# A nanobody interface on a MazF-family toxin

The binder covered a mixed surface of strands, loops and one helix on a MazF-family toxin from Secundilactobacillus malefermentans. This surface offered both hydrophobic side chains and charged groups. All structures and effects on binding described here came from computation, and none was measured.

Target sequence: MNEIVTVFIEYTEINGGKKRPALVYQRNEESLILLRITSHFENKSAKIKKQYYHIDKWEQANLAKESWIDVGSTETFPAHGLNLKVIGQLSLLDKVGLSKFIENFYHQ

Starting nanobody (VHH): QVQLAESGGGLVQPGGSLRLSCSASGGIFKYFVAGWYRQAPGKQRELVASINVGSSGRTNYADSVKGRFTISRDNVEKRVYLEMNNLKPEDTAVYYCNAQNLLGQYWGQGTQVTVSS

Here is the predicted structure of the unmutated complex.
């Protein structure tokens, strides 16, 4: 059973690495689907910019900077493959906006 | 409408090998995970192997197939393969190609693999 979650986390992989921010978009018993977050939008190619959703209420989500969600370069992790801490959640406005953005991106 | 299609199934003797292939037709199809599931009569569908095709290339395998099966993807043709070696009778099942994006999962019709003398 897949569950839409839409919470921001800070995480590391179990086998090590740097802490990274991400949005947990979906969760099931075995896996998490993470969307990458970036504050470095301006220098992306025009193609890459099309997959970036602009977060309207990023301050309310406890993000330090204006940020975008990458809906096109996602990754699935095993549910127990990450050390993570919840840092915030999407506003209702952005939950609706992200959902519509995803539908448009993947239906086209 | 996007459709997934499997090929490469068939009858093989124990110890033999098969290579399954999966392709998409019916338009531009974006996904970030692809995989193979199988279902034997009277059993639930189970994950055999998956590959993250978005960024990492990370693979996962069922314990029962580790070391014998390899999942891969051809970036040029956009096909997903399952190389099955040292096949055993318990590998007999219908094998399904699966792909996921943020809207849901997509399934092929399945291809029969039968391992028998």
């Amino acid at each position: 059973m897949n569950e839409i979650v839409t919470v921001f986390i800070e995480y590391t992989e179990i086998n090590g690495g740097k802490k990274r921010p991400a949005l947990v978009y979906q969760r099931n018993e075995e896996s998490l689907i993470l969307l990458r977050i970036t504050s470095h939008f301006e220098n992306k190619s025009a193609k890459i910019k099309k997959q970036y959703y602009h977060i309207d209420k990023w301050e309310q989500a406890n993000l330090a900077k204006e940020s975008w969600i990458d809906v096109g370069s996602t990754e699935t992790f095993p549910a127990h493959g990450l050390n993570l801490k919840v840092i915030g959640q999407l506003s209702l406005l952005d939950k609706v906006g992200l959902s519509k953005f995803i539908e448009n991106f993947y239906h086209q | 409408q996007v459709q997934l299609a499997e090929s490469g199934g068939g009858l093989v003797q124990p110890g033999g090998s098969l290579r399954l292939s999966c392709s998409a037709s019916g338009g531009i199809f974006k996904y970030f995970v692809a995989g193979w599931y199988r279902q034997a009569p009277g059993k639930q569908r189970e994950l055999v192997a998956s590959i993250n095709v978005g960024s990492s290339g990370r693979t996962n395998y069922a314990d029962s197939v580790k070391g014998r099966f390899t999942i891969s993807r051809d970036n040029v043709e956009k096909r997903v393969y399952l190389e099955m070696n040292n096949l055993k009778p318990e590998d007999t099942a219908v094998y399904y190609c699966n792909a996921q994006n943020l809207l849901g999962q997509y399934w092929g019709q399945g291809t029969q693999v039968t391992v028998s003398s």

Residues were numbered sequentially along each chain, without an antibody numbering scheme. Each variant was built on, and compared with, the best design up to that point, called the parent sequence.

## The helix and the edge strand

The first variant carried K30->R in CDR1, where lysine hydrogen-bonded to the backbone of target F105 and rested against F105 and Y106. Predicted binding was essentially unchanged, and the parent sequence was kept. Arginine made the same contacts, suggesting that either long, basic side chain could serve.

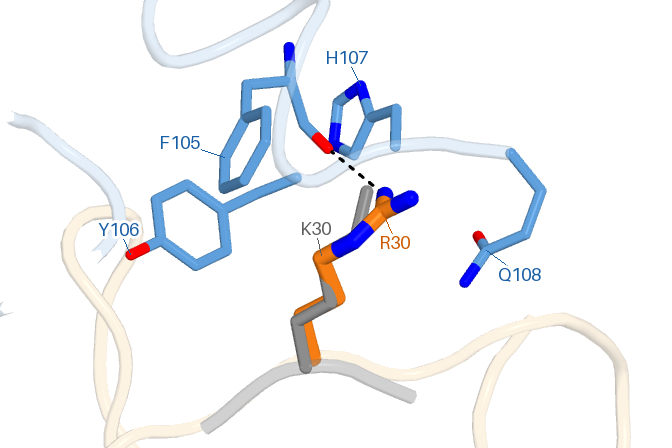
K30->R beside target F105, Y106 and H107, with the old side chain in gray, the new one in orange and target residues in blue. Throughout, dashed lines are the polar contacts of just the one model drawn; the description keeps to bonds found in a majority of the models.

The next variant combined N52->V and S55->E in CDR2 with Q100->P in CDR3. The original residues only grazed the target: N52 at E75 and T76, S55 at R36 and S73 to E75, and Q100 at I33. It was a poorer predicted binder and was dropped. No reliable binding arrangement emerged. Glutamate may have been repelled by target E75, or proline may have constrained CDR3, but their effects could not be separated.

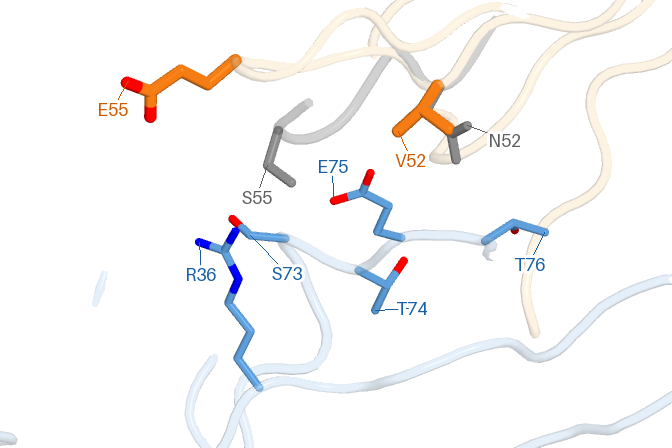
S55->E and N52->V near target R36, T74 and E75, with the variant superimposed on the earlier pose.

N101->I replaced a CDR3 asparagine that lay against target Y106. This was expected to hurt and was not retained. The variant could not be placed with confidence, so the contacts gave no explanation.

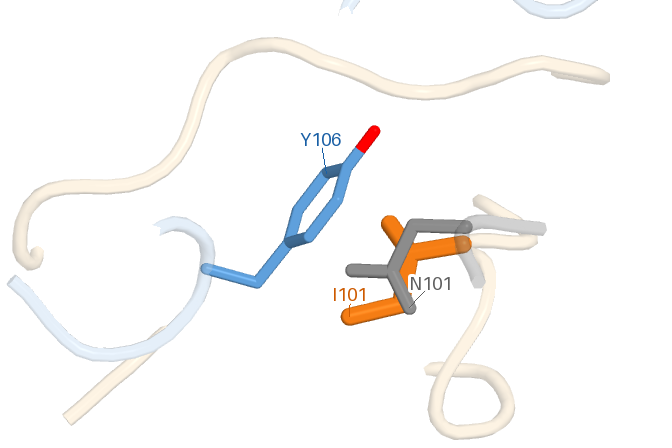
N101->I next to target Y106.

## CDR contacts across the strands

Q100->R changed, on its own, the CDR3 glutamine that brushed target I33. The variant was predicted to bind far more tightly and became the parent sequence. Arginine packed against I33 and the binder shifted: its V33 met target T74, and its framework residues Y37 and R45 reached target E30, while K30 left F105 and Y106. The longer side chain probably supported an arrangement that brought the framework into play.

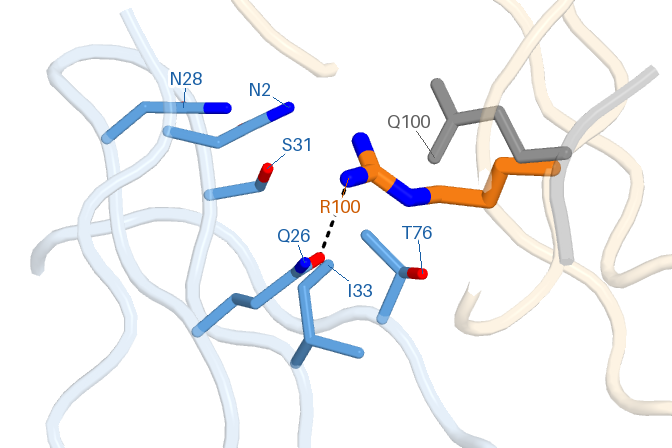
Q100->R among target N2, Q26, N28 and I33.

F29->T altered a CDR1 residue with no consistent target contact. The result was a much poorer predicted binder, and it was discarded. Threonine made no lasting contact either, but the binder moved. Its F32 met target I33 and T74, and its L102 backbone bonded to target Q26, while the contacts of binder V33, Y37 and R45 disappeared. Phenylalanine may have supported the shape of CDR1 from within.

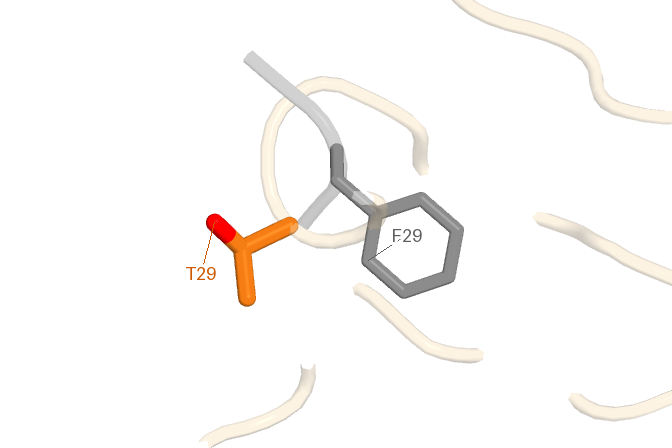
F29->T with the old binder superimposed on the new pose and no target residue close enough to draw.

In CDR2, N52->S shortened a side chain that now lay against target E75. The replacement was expected to help and was carried forward. Serine hydrogen-bonded to the backbone of target T74, and binder R58 was no longer close to the like-charged target R20. A small hydroxyl group appeared to suit the exposed backbone here.

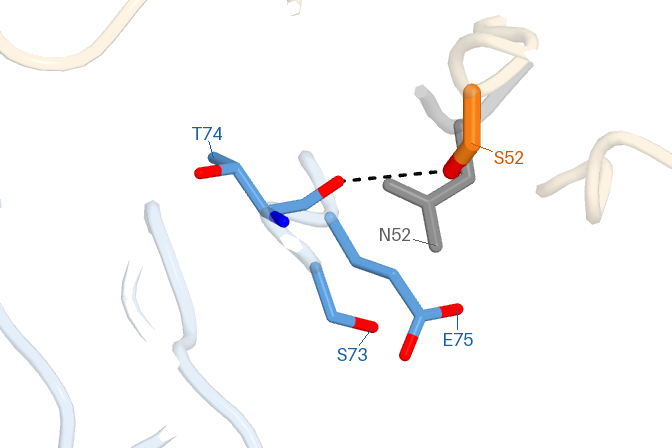
N52->S beside target S73, T74 and E75.

## The helix face and neighboring sites

L103->W enlarged a CDR3 residue that touched target I102, Y106 and H107. This variant was predicted to bind far more weakly and was set aside. It had no dependable placement, possibly because the indole ring was too bulky to fit beside the helix.

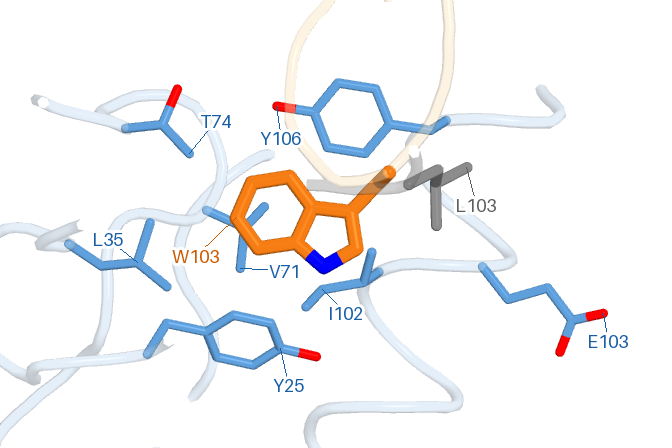
L103->W near target I102, E103 and Y106.

Another variant joined Y31->I in CDR1, S50->H in CDR2 and Q105->Y in CDR3. Binder Y31 and Q105 lightly touched target Y106 and N2, respectively, while S50 sat against target T76 and hydrogen-bonded to its backbone. The combination was expected to hurt greatly and was rejected. The complex was too uncertain to interpret, although histidine might have crowded the site that serine had occupied.

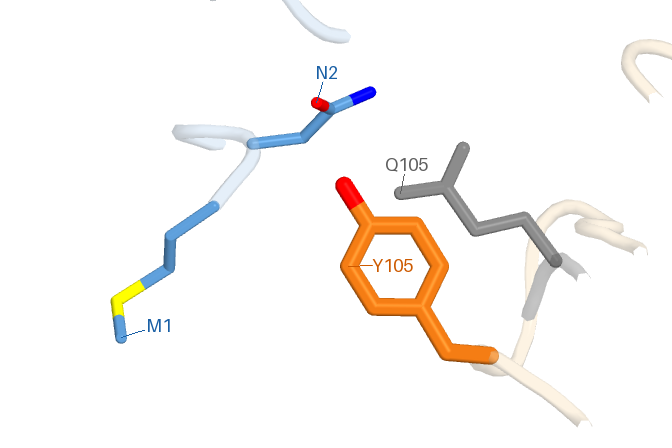
Q105->Y near target M1 and N2.

Y31->R, N101->Y and L103->N were then introduced together. Binder Y31 skimmed target Y106, N101 packed against it, and L103 contacted I102, Y106 and H107. The variant was a better predicted binder, and all three replacements entered the parent sequence. R31 hydrogen-bonded to the backbone of target F105, while Y101 and N103 both lay against Y106. The backbone of binder L102 also gained hydrogen bonds to target Q26 and Y106. These polar links plausibly secured the loops, but no single replacement could be credited.

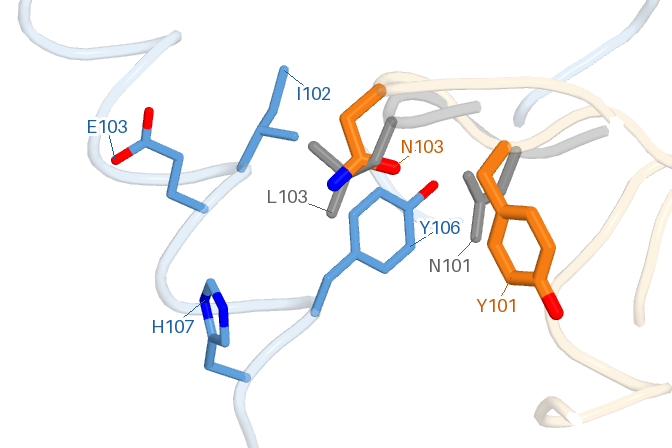
L103->N and N101->Y beside target I102, E103, Y106 and H107.

## The charged patch beside CDR2

R58->Y replaced a CDR2 arginine that formed a salt bridge with target E75 and lay against both E75 and the like-charged R36. It was a far poorer predicted binder, so arginine stayed. No trustworthy pose was found. Tyrosine could not form the salt bridge, which apparently mattered more than any repulsion from R36.

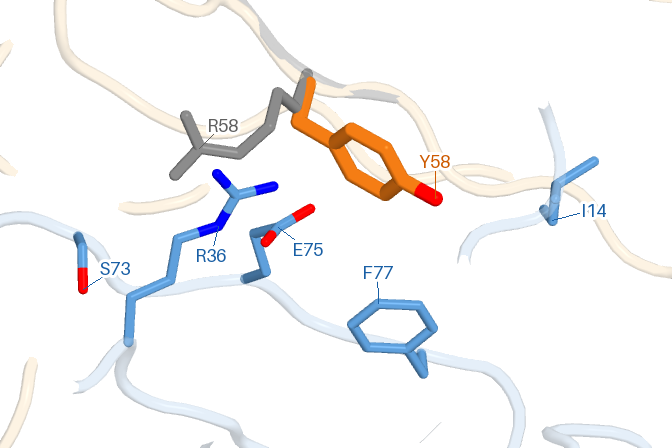
R58->Y near target R36, E75 and F77, with the variant overlaid on the earlier pose.

R58->Y was also combined with R100->K and Y101->R. Besides the R58 salt bridge, this involved binder R100, which by now hydrogen-bonded to target N2 and Q26 while packing on I33, and Y101, which rested on target Y106. The variant was predicted to bind much more weakly and was not kept. Its placement was again unresolved. Since R58->Y alone had been damaging, little could be concluded about the other two replacements.

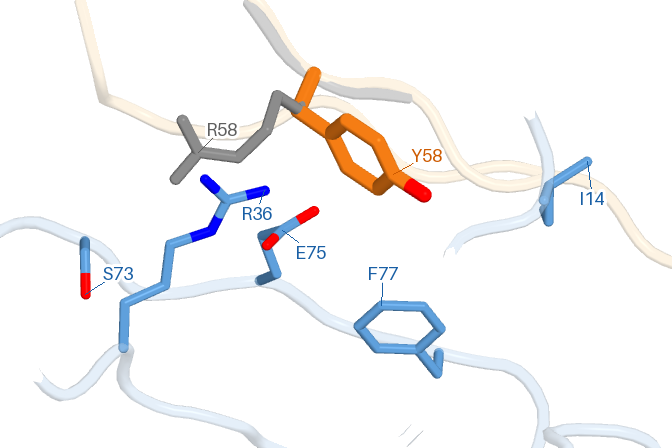
R58->Y from the combined variant, overlaid on the earlier pose near target R36, E75 and F77.

## The hydrophobic pocket and its surroundings

L102->H changed the CDR3 leucine nestled among target Y25, L35, V71, T74, I102 and Y106, with its backbone bonded to Q26 and Y106. It was expected to hurt severely, and leucine was retained. Histidine touched only I102 and Y106, while binder R31 lost its hydrogen bond and N103 its packing. A polar, flat ring probably fitted this largely hydrophobic pocket poorly.

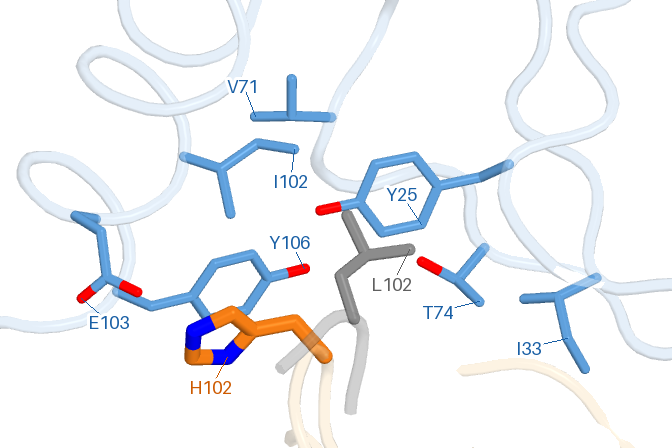
L102->H among target Y25, V71, T74, I102 and Y106.

A further variant carried R31->I, S50->K and L102->F. Binder R31 and S50 had bonded to the backbones of target F105 and T76, respectively, and L102 had filled the pocket. This much poorer predicted binder was discarded. It adopted a different pose, in which I31 had no stable contact and K50 lay against target H107, bonding to its backbone. F102 still reached much of the pocket, so the loss could not be assigned to phenylalanine; removing the two backbone anchors may have contributed.

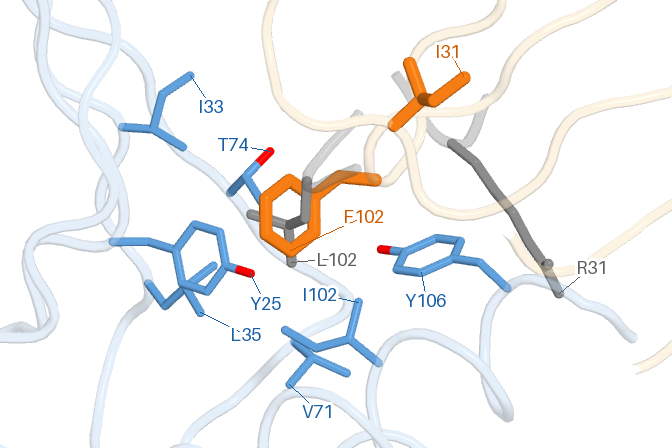
L102->F and R31->I with target Y25, I33, L35, I102 and Y106.

## The two flanks of the interface

R58->A, Y101->E and N103->Y together changed the partner of target E75 and two residues lying against target Y106. The variant was predicted to bind far more weakly, leaving the parent sequence in place. No credible complex was obtained. Loss of the salt bridge was one possible cause, as was a bulky ring at position 103, which recalled the tryptophan variant.

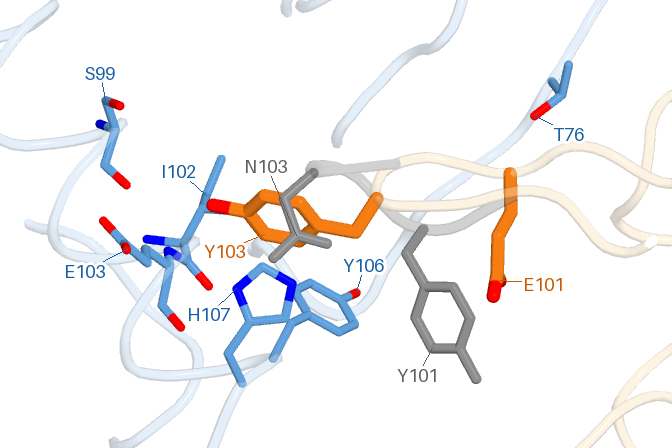
N103->Y and Y101->E near target I102, E103, Y106 and H107.

R31->V changed only the CDR1 arginine bonded to the backbone of target F105. It was expected to hurt considerably and was dropped. Valine, short and unable to donate a side-chain hydrogen bond, made no lasting contact. The binder shifted, bringing its K30 to target H107 and its F32 to Y25 and T74, but losing the S50 bond to T76 and the packing of N60 on F77 and Y101 on Y106. R31 thus seemed to help hold the overall orientation.

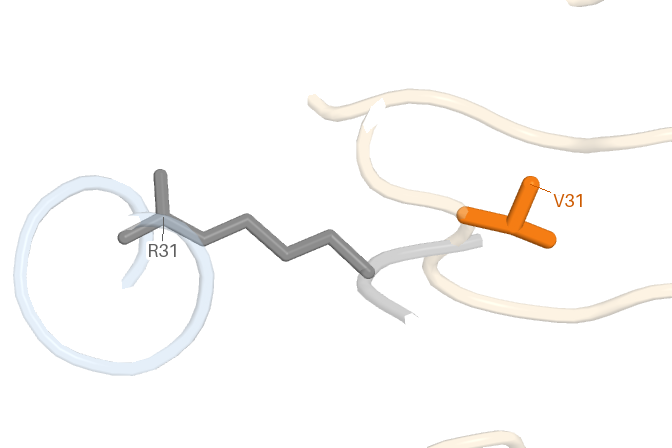
R31->V with the old binder overlaid on the new pose and no target residue near enough to show.

R58->E reversed the charge of the residue paired with target E75 and adjacent to target R36. The variant was a far poorer predicted binder and was rejected. Glutamate found no steady partner, even in R36, and may have been repelled by E75. In the shifted pose, binder I28 met target Y106 and Q108 and binder R31 packed on F105, but the contacts of binder V33, Y37 and R45 were lost.

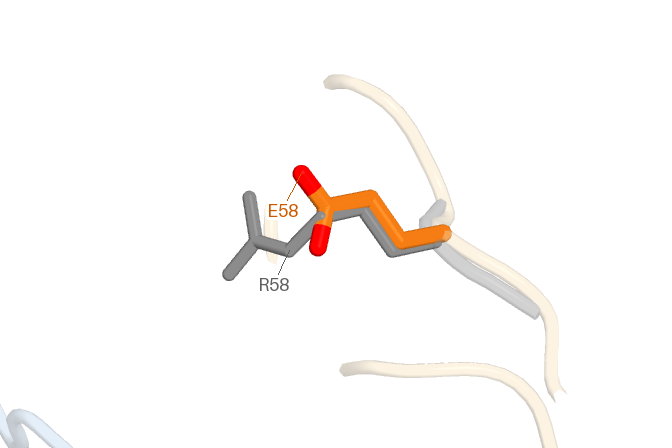
R58->E with the old binder superimposed on the new pose and no target residue within drawing range.

## What the target wanted from a binder

The best design carried Y31->R, N52->S, Q100->R, N101->Y and L103->N. It was predicted to bind far more tightly than the starting nanobody, with a confidently modelled interface.

Final sequence: QVQLAESGGGLVQPGGSLRLSCSASGGIFKRFVAGWYRQAPGKQRELVASISVGSSGRTNYADSVKGRFTISRDNVEKRVYLEMNNLKPEDTAVYYCNARYLNGQYWGQGTQVTVSS

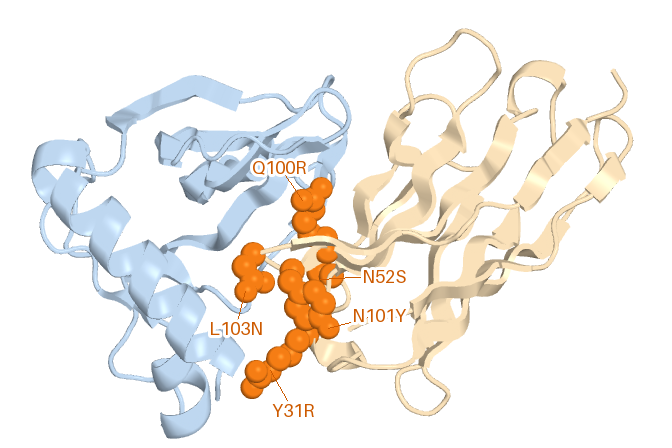
The whole final complex, with the target in pale blue, the binder in pale orange and side chains differing from the start as orange spheres.

The predictions favored a hydrophobic anchor surrounded by polar contacts. Binder L102 filled the pocket between the target's strands and helix. Three binder arginines had distinct roles: R31 reached the F105 backbone, R58 paired with E75, and R100 bonded to N2 and Q26 while packing on I33.

Serines at binder positions 50 and 52 suited the backbone around target T74 to T76, although only the S50 bond appeared in the final model. Binder Y101 and N103, adopted together with R31, lay against target Y106. The framework also contributed, with Y37 and a salt-bridging R45 at target E30, and L47 and N60 along the strand bearing T76 and F77.

The predictions argued against histidine at binder position 102, short hydrophobic residues at 31, isoleucine at 101, bulky rings at 103 and loss of the positive charge at 58. Larger residues at 50 fared poorly, though only in combinations. They also favored keeping binder F29, which appeared to matter without making steady contact with the target.